# A nanobody against a nuclear transport factor 2 family protein

A loop proline, flanked by leucine and asparagine, was the landmark of the site on this target, a nuclear transport factor 2 family protein from Algiphilus sp.

Target sequence: MDIDAKRALITRYLDAYNRFDVSAMMATVHDEVVFQNISDGAVTAQADGAEALRQMAEQATAMFTTRRQSMKDFAVDGEQAVIRVDFEGVLACDLPNGMRAGQRIAVQGRSEFTFRDDRLVRIVDIS

Starting nanobody: QVQLVETGGGLVQAGGSLRLSCAASGRTFSISAMAWFRQAPGTEREFVALILPFGLPFYADSVKGRFVISRDNDKNMAYLQMNSLKSEDTAIYYCGARDKRRTGYSATEEFIDYWGQGTQVTVSS

Modelled complex:
């Protein structure tokens, strides 16, 4: 894939996320995808393979009534890309830190992607 | 029907580290959040840590910076890495899980739908 195709693939992934469309998200990922979440320098979650990622993505839709990841930057080197991401959403449920359903969250972060066979084979969310 | 089994407890010196594991079996597709609580003799079960399916963690103030909760969703495992252990950390540690059909998450035991049987952690000085 050329650079524009790589950006377009990530854009399809984010657009599907923003629509709560898990099937469309999964259409962008490789069967052997690995997902990691890194919080404060530690890997706090991992999903190996498309089915594990699908289940995680389905459960994540229940956390927000609205959600949006916006790509702010895009840099690519070979089969890897890094983006800055602005997240905003409205909670659908209460959280243990005292936040309540209906409250708005805005967070900035970074995501790293690896491409293989015209699909996302690695996704790392960093905050 | 969800079963939770804790492993990794034992005796450890103050300042040491221990890693607890929680294996879920049965209807694991019903699990959303996973959590750790602990209970010392003569006290109520207290919240230690909770982790959402996509990796967002929450901690009790008493363990922040020392404990790290994590999960592996394809293996249906949760982990608690306990560092810089103190004698005050001596307790039975319980793994808990929230049913995905329930809304909201709280640091109270009432929001946990499934419990393990617990594993003893003893910190000696």
């Amino acid at each position: 894939m050329d650079i524009d195709a790589k950006r377009a693939l990530i854009t399809r992934y984010l657009d599907a996320y923003n629509r709560f469309d898990v099937s469309a998200m999964m259409a962008t990922v490789h069967d052997e995808v690995v997902f990691q979440n890194i919080s404060d320098g530690a890997v706090t979650a991992q999903a190996d393979g498309a089915e594990a990622l699908r289940q995680m993505a389905e459960q994540a839709t229940a956390m927000f009534t609205t959600r949006r990841q916006s790509m702010k930057d895009f840099a690519v080197d070979g089969e890897q890309a890094v983006i800055r991401v602005d997240f905003e959403g409205v909670l659908a449920c209460d959280l243990p830190n005292g936040m309540r359903a209906g409250q708005r969250i805005a967070v900035q972060g970074r995501s790293e992607f690896t491409f293989r066979d015209d699909r996302l084979v690695r996704i790392v969310d960093i905050s | 029907q969800v079963q939770l089994v804790e492993t990794g407890g034992g005796l450890v010196q103050a300042g040491g580290s221990l890693r607890l594991s929680c294996a879920a079996s049965g209807r694991t597709f019903s699990i959303s959040a996973m959590a750790w609580f602990r209970q010392a003799p003569g006290t109520e079960r207290e919240f230690v840590a909770l982790i959402l399916p996509f990796g967002l963690p929450f901690y009790a103030d008493s363990v922040k910076g020392r404990f790290v909760i994590s999960r592996d969703n394809d293996k249906n495992m949760a982990y608690l890495q306990m560092n810089s252990l103190k004698s005050e950390d001596t307790a039975i540690y319980y793994c808990g899980a929230r049913d995905k059909r329930r809304t909201g998450y709280s640091a109270t035991e009432e929001f946990i739908d499934y419990w393990g049987q617990g594993t003893q952690v003893t910190v000696s000085s």

Numbering ran sequentially along each chain, not by an antibody scheme. Every structure and outcome here was computed, and none was tested by experiment.

In the starting model, that proline, target Pro96, lay against binder Leu50 and Phe58 of CDR2 and Tyr105 of CDR3. Binder Phe54 rested on target Met56, Ala60 and Met63, while the binder's framework residues Arg71 and Asn73 paired backbone to backbone with the target strand carrying Thr44 and Gln46. Each candidate was made from, and compared with, the best design so far, called the reference.

1. With Ser32Gly in CDR1 and Ala107Pro in CDR3, the binder's predicted hold on the target loosened greatly. The serine had grazed target Gln59 and the alanine target Pro96, but the candidate could not be placed reliably. Proline restricts the backbone and may have distorted CDR3, although this pair alone could not assign blame.

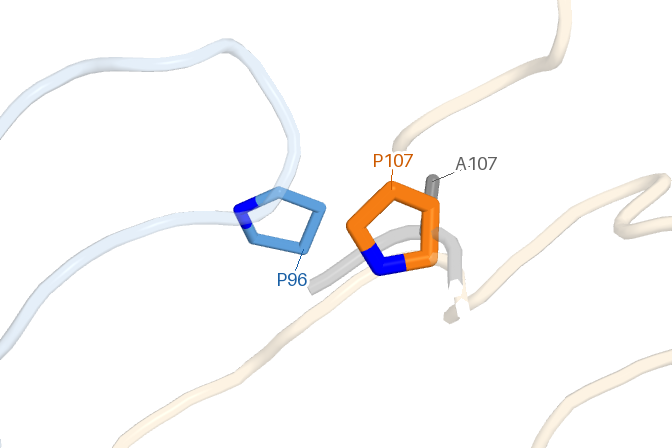
Ala107Pro near target Pro96, with the old side chain gray, the new one orange and target residues blue. The close-ups each come from a single predicted structure, whose polar contacts are dashed; the text follows the consensus of the predictions, so the two can differ.

2. Phe29Ser, assessed against the target, brought essentially no change in predicted affinity. This CDR1 phenylalanine had no lasting contact, and serine only brushed target Gln59, so there seemed little to lose or gain. The starting design remained the reference.

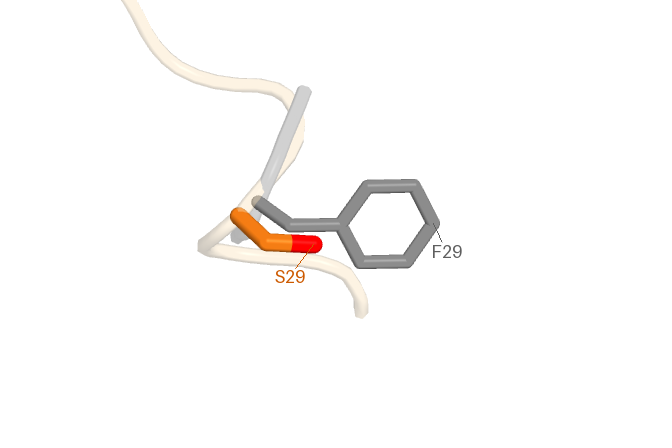
Phe29Ser, with no target residue near enough to draw.

3. The Phe58Arg candidate, set against the reference, was predicted to be a far weaker binder. The ring had lain against target Leu95, Pro96 and Asn97, and with arginine no dependable pose emerged. A flexible, charged side chain was probably a poor partner for this largely nonpolar stretch.

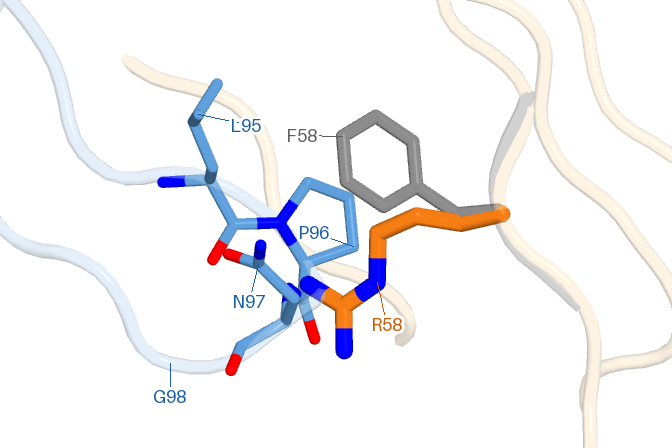
Phe58Arg laid onto the earlier pose, beside target Leu95, Pro96, Asn97 and Gly98.

4. With Ser32Gly and Gly104Gln, the modelled hold tightened greatly, and this candidate became the reference. Binder position 32 still grazed target Gln59. In CDR3, Gly104 had brushed target Cys93 and Asp94, whereas glutamine made no steady contact. The pose shifted, however: binder Thr28 gained a backbone hydrogen bond to target Gln59, and binder framework residues Phe37 and Phe47 met target Pro96 and Asn97, respectively. Binder Phe58 left those two residues, and Phe54 left target Met63. The benefit therefore appeared indirect, perhaps arising from loop shape.

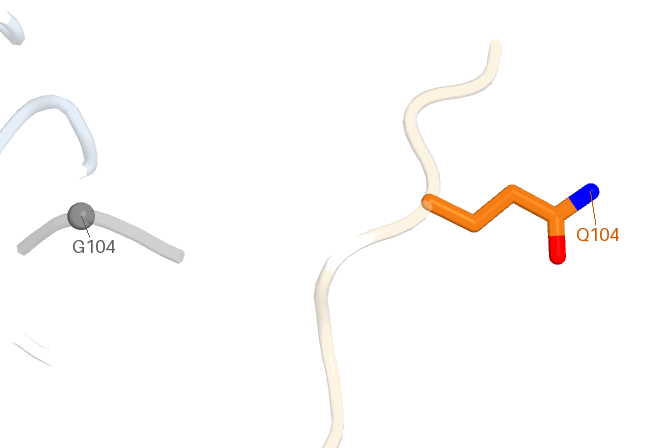
Gly104Gln, with the old binder laid onto the new pose and no target residue close enough to draw.

5. Leu50Phe with Phe58Leu gave a large loss in computed affinity and was discarded. Binder position 50 met target Leu95 and Pro96 with either side chain. Binder Phe58 had been resting on target Leu95, Met99 and Ile105, but leucine only skimmed Leu95 and Asn97. Added packing of binder Tyr105 on target Cys93 and Asp94 did not compensate. Losing the ring at 58 was the likelier cause, consistent with candidate 3, though it was not isolated here.

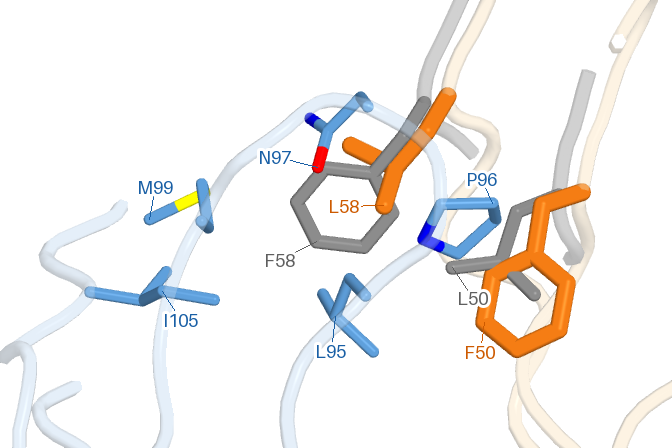
Leu50Phe and Phe58Leu beside target Leu95, Pro96, Asn97, Met99 and Ile105.

6. The Gln104Gly candidate was modelled as a far weaker binder than the reference. Glycine brushed target Cys93, and the contact changes of candidate 4 were reversed, with binder Thr28, Phe37 and Phe47 losing what they had gained. Because Gly32 was still present, this traced the earlier gain to Gln104, which was kept. Glutamine allows fewer backbone conformations than glycine and may have steadied CDR3. This candidate also differed from the first only in lacking Pro107, implicating that proline in the first one's unreliable pose.

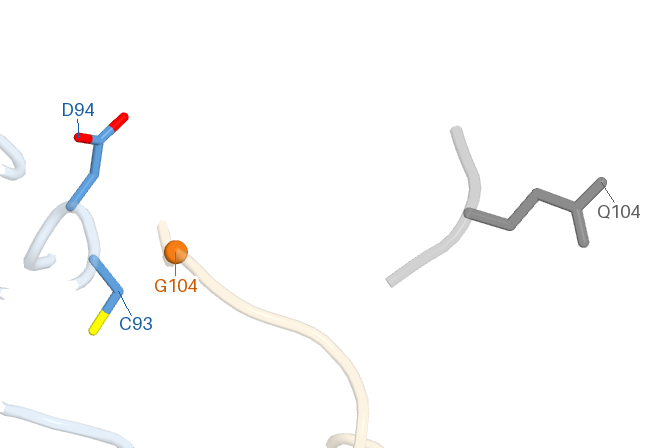
Gln104Gly near target Cys93 and Asp94, with the old binder laid onto the new pose.

7. With Gly32Ser, the predicted hold tightened, and the restored serine was carried forward in a new reference. Glycine had lightly touched target Gln59, and serine also reached Met63, just as lightly. So small a change in contact explained little, though serine may have made CDR1 less mobile.

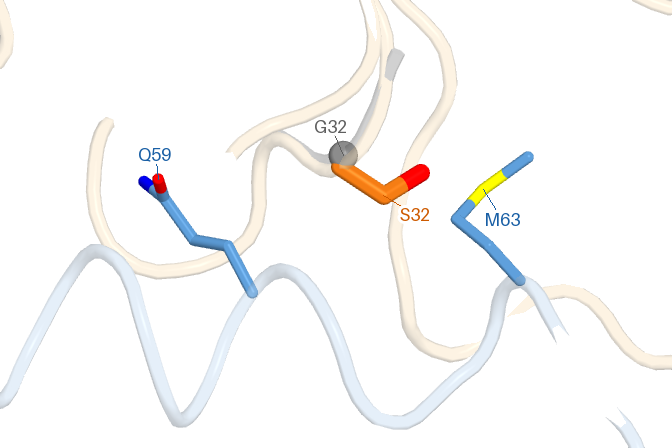
Gly32Ser beside target Gln59 and Met63.

8. Phe29Ser, assessed on this new reference, left predicted affinity about the same and was not kept. Phenylalanine had grazed target Gln59, and serine grazed both Gln55 and Gln59. The position again behaved like part of the interface rim.

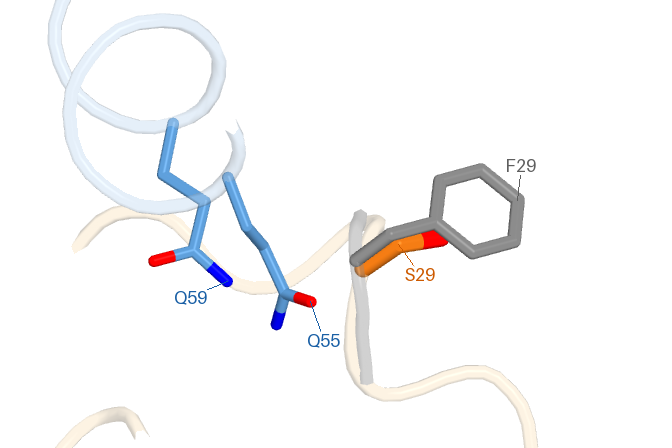
Phe29Ser beside target Gln55 and Gln59.

9. The candidate carrying Gly55Arg in CDR2 and Lys100Leu in CDR3 was predicted to bind more weakly than the reference and was dropped. The glycine backbone had hydrogen-bonded to target Asn37 and Thr44. Arginine lost those bonds, though it lay against Asn37, hydrogen-bonded to target Tyr17 and formed a salt bridge with target Asp125. Lysine had skimmed target Glu58, Gln59 and Ala62, whereas leucine settled against Gln59. The new contacts may not have repaid the lost backbone bonds, but either replacement could have contributed.

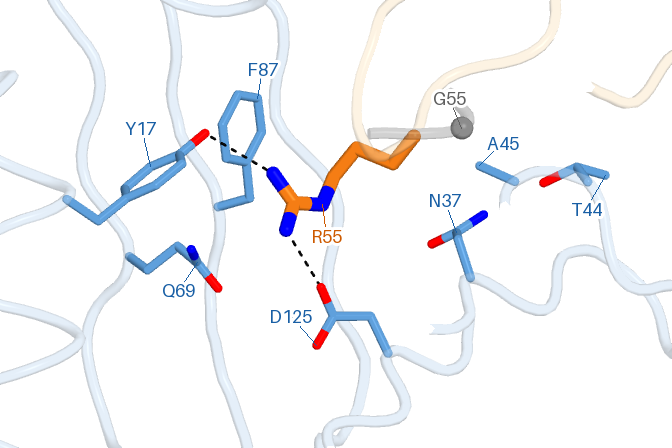
Gly55Arg among target residues including Tyr17, Asn37, Thr44 and Asp125.

10. With Arg102Asn, the modelled hold was essentially unchanged, and the reference stood. Neither side chain at this CDR3 position made steady contact with the target, so the positive charge seemed dispensable.

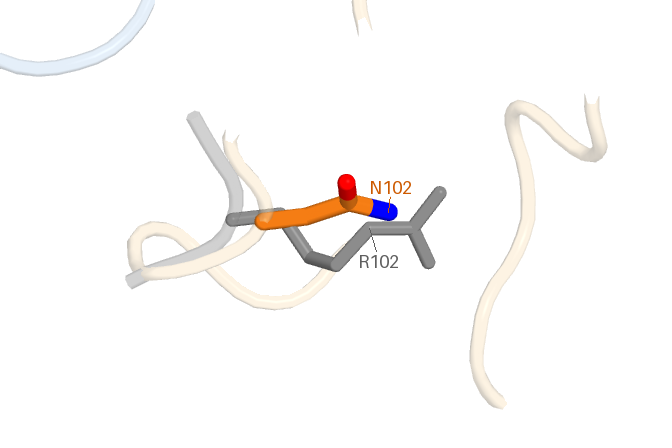
Arg102Asn, with no target residue near enough to draw.

11. Phe29Ser with Thr108Gly produced no clear change in computed affinity, and neither was retained. Where phenylalanine had brushed target Gln59, serine lay against target Gln55. In CDR3, threonine had no lasting contact, and glycine just reached target Pro96. These peripheral adjustments apparently counted for little.

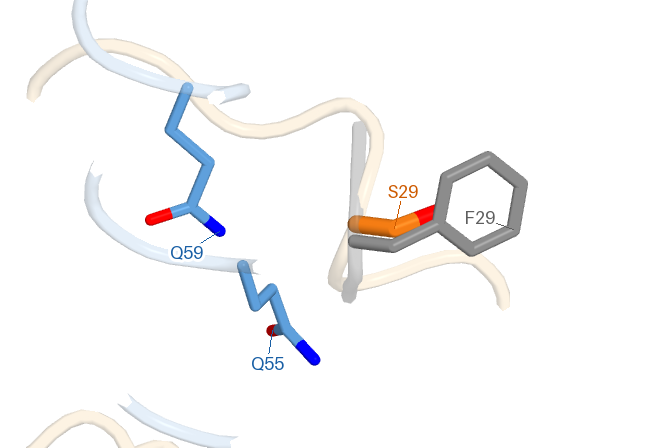
Phe29Ser near target Gln55 and Gln59.

12. The Thr108Gly candidate, set against the reference, was predicted to be a roughly equivalent binder and was not adopted. Glycine again grazed target Pro96 where threonine had made no steady contact, and binder Phe111 gained packing on target Asp94. Together with candidate 8, this suggested that the preceding pair had hidden no opposing effects.

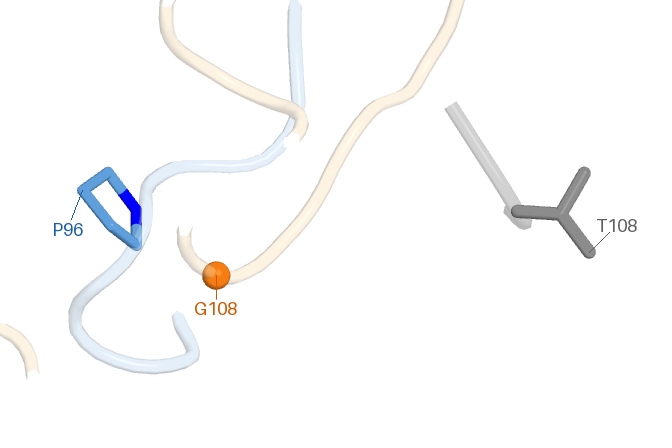
Thr108Gly near target Pro96, with the old binder laid onto the new pose.

13. With Gly55Ala, the predicted hold loosened greatly, so glycine stayed. Alanine pressed against target Asn37 and Ala45, but the backbone hydrogen bonds to Asn37 and Thr44 disappeared. Binder Ala33, Pro57 and Arg71 also lost packing on target Met63, Ser39 and Ala45, respectively, which new contacts elsewhere did not offset. Since arginine had lost the same bonds, even a small side chain probably prevented this backbone from fitting against the target strands.

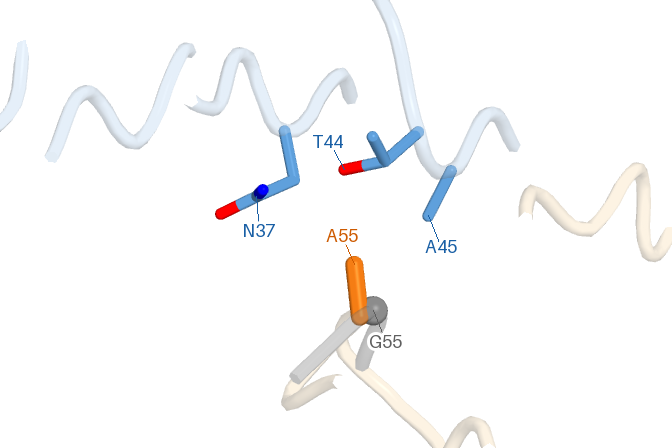
Gly55Ala beside target Asn37, Thr44 and Ala45.

14. Phe54Asn with Arg98Leu left expected affinity about level, and the reference stood. The ring had nestled among target Tyr17, Phe35, Met56, Ala57 and Ala60, while asparagine only skimmed Phe35, Asn37, Ala45 and Met56. In CDR3, arginine had grazed target Cys93, whereas leucine lay against target Pro96. Other contacts shifted too, including the loss of binder Arg71's backbone bond to target Gln46. Leucine may have offset the missing ring, or the ring may have mattered less than its contacts suggested.

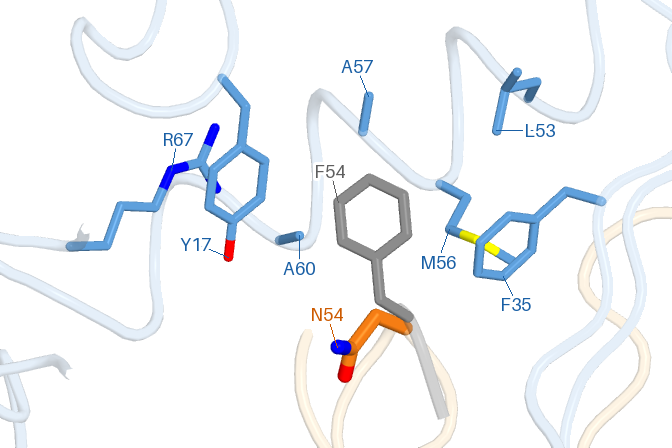
Phe54Asn among target residues including Tyr17, Phe35, Met56 and Ala60.

15. The Phe54Tyr and Arg98Lys candidate was modelled as about equal to the reference in binding and was not kept. Tyrosine preserved the ring's contacts with target Tyr17, Phe35, Met56, Ala57 and Ala60, suggesting room for a hydroxyl. Lysine gave up only arginine's light touch on target Cys93. Nearby, target Met63 exchanged binder Ala33 and Leu52 for Pro53.

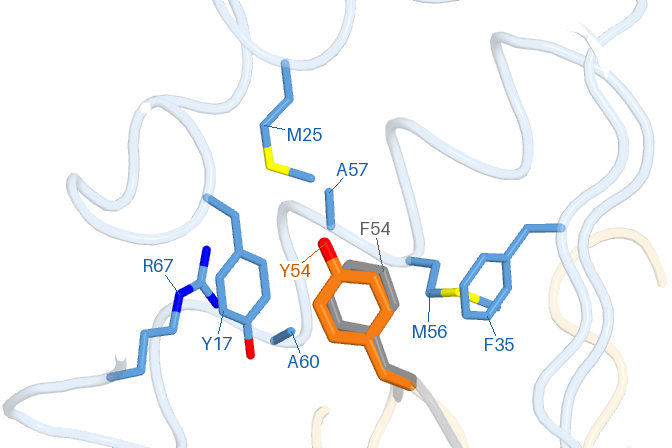
Phe54Tyr among target residues including Tyr17, Met25, Phe35 and Met56.

The best design overall was candidate 7. It differed from the start only by Gly104Gln and was predicted to bind far more strongly, with a confidently modelled interface.

Final nanobody: QVQLVETGGGLVQAGGSLRLSCAASGRTFSISAMAWFRQAPGTEREFVALILPFGLPFYADSVKGRFVISRDNDKNMAYLQMNSLKSEDTAIYYCGARDKRRTQYSATEEFIDYWGQGTQVTVSS

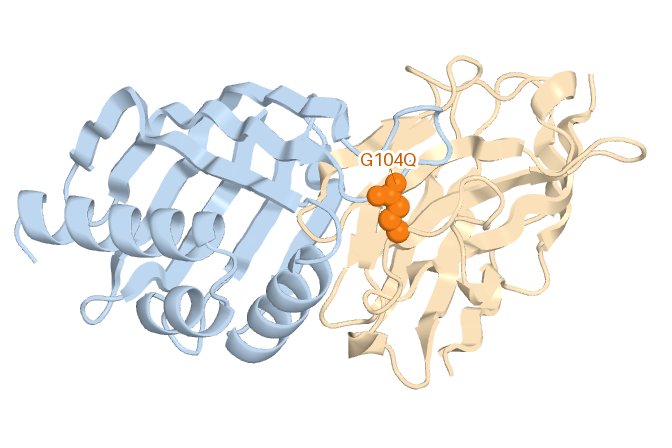
The final complex, with the target pale blue, the binder pale orange and the Gly104Gln side chain as orange spheres.

The predictions favored a binder that covered the target's Leu95 and Pro96 loop with nonpolar side chains, supplied by Phe37, Phe47, Leu50, Phe58 and Phe111. They favored backbone hydrogen bonds from binder Gly55, Arg71 and Asn73 to the target strands, and from binder Thr28 and Ile31 to target Gln59. Binder position 54 filled a largely nonpolar pocket as phenylalanine or tyrosine, although a ring was not shown to be essential. Glutamine at binder 104 and serine at 32 were both preferred to glycine despite little direct contact, while binder positions 29, 102 and 108 tolerated the replacements tried. The predictions argued against adding a side chain at binder 55, giving up the aromatic ring at 58 and, less certainly, placing proline at 107.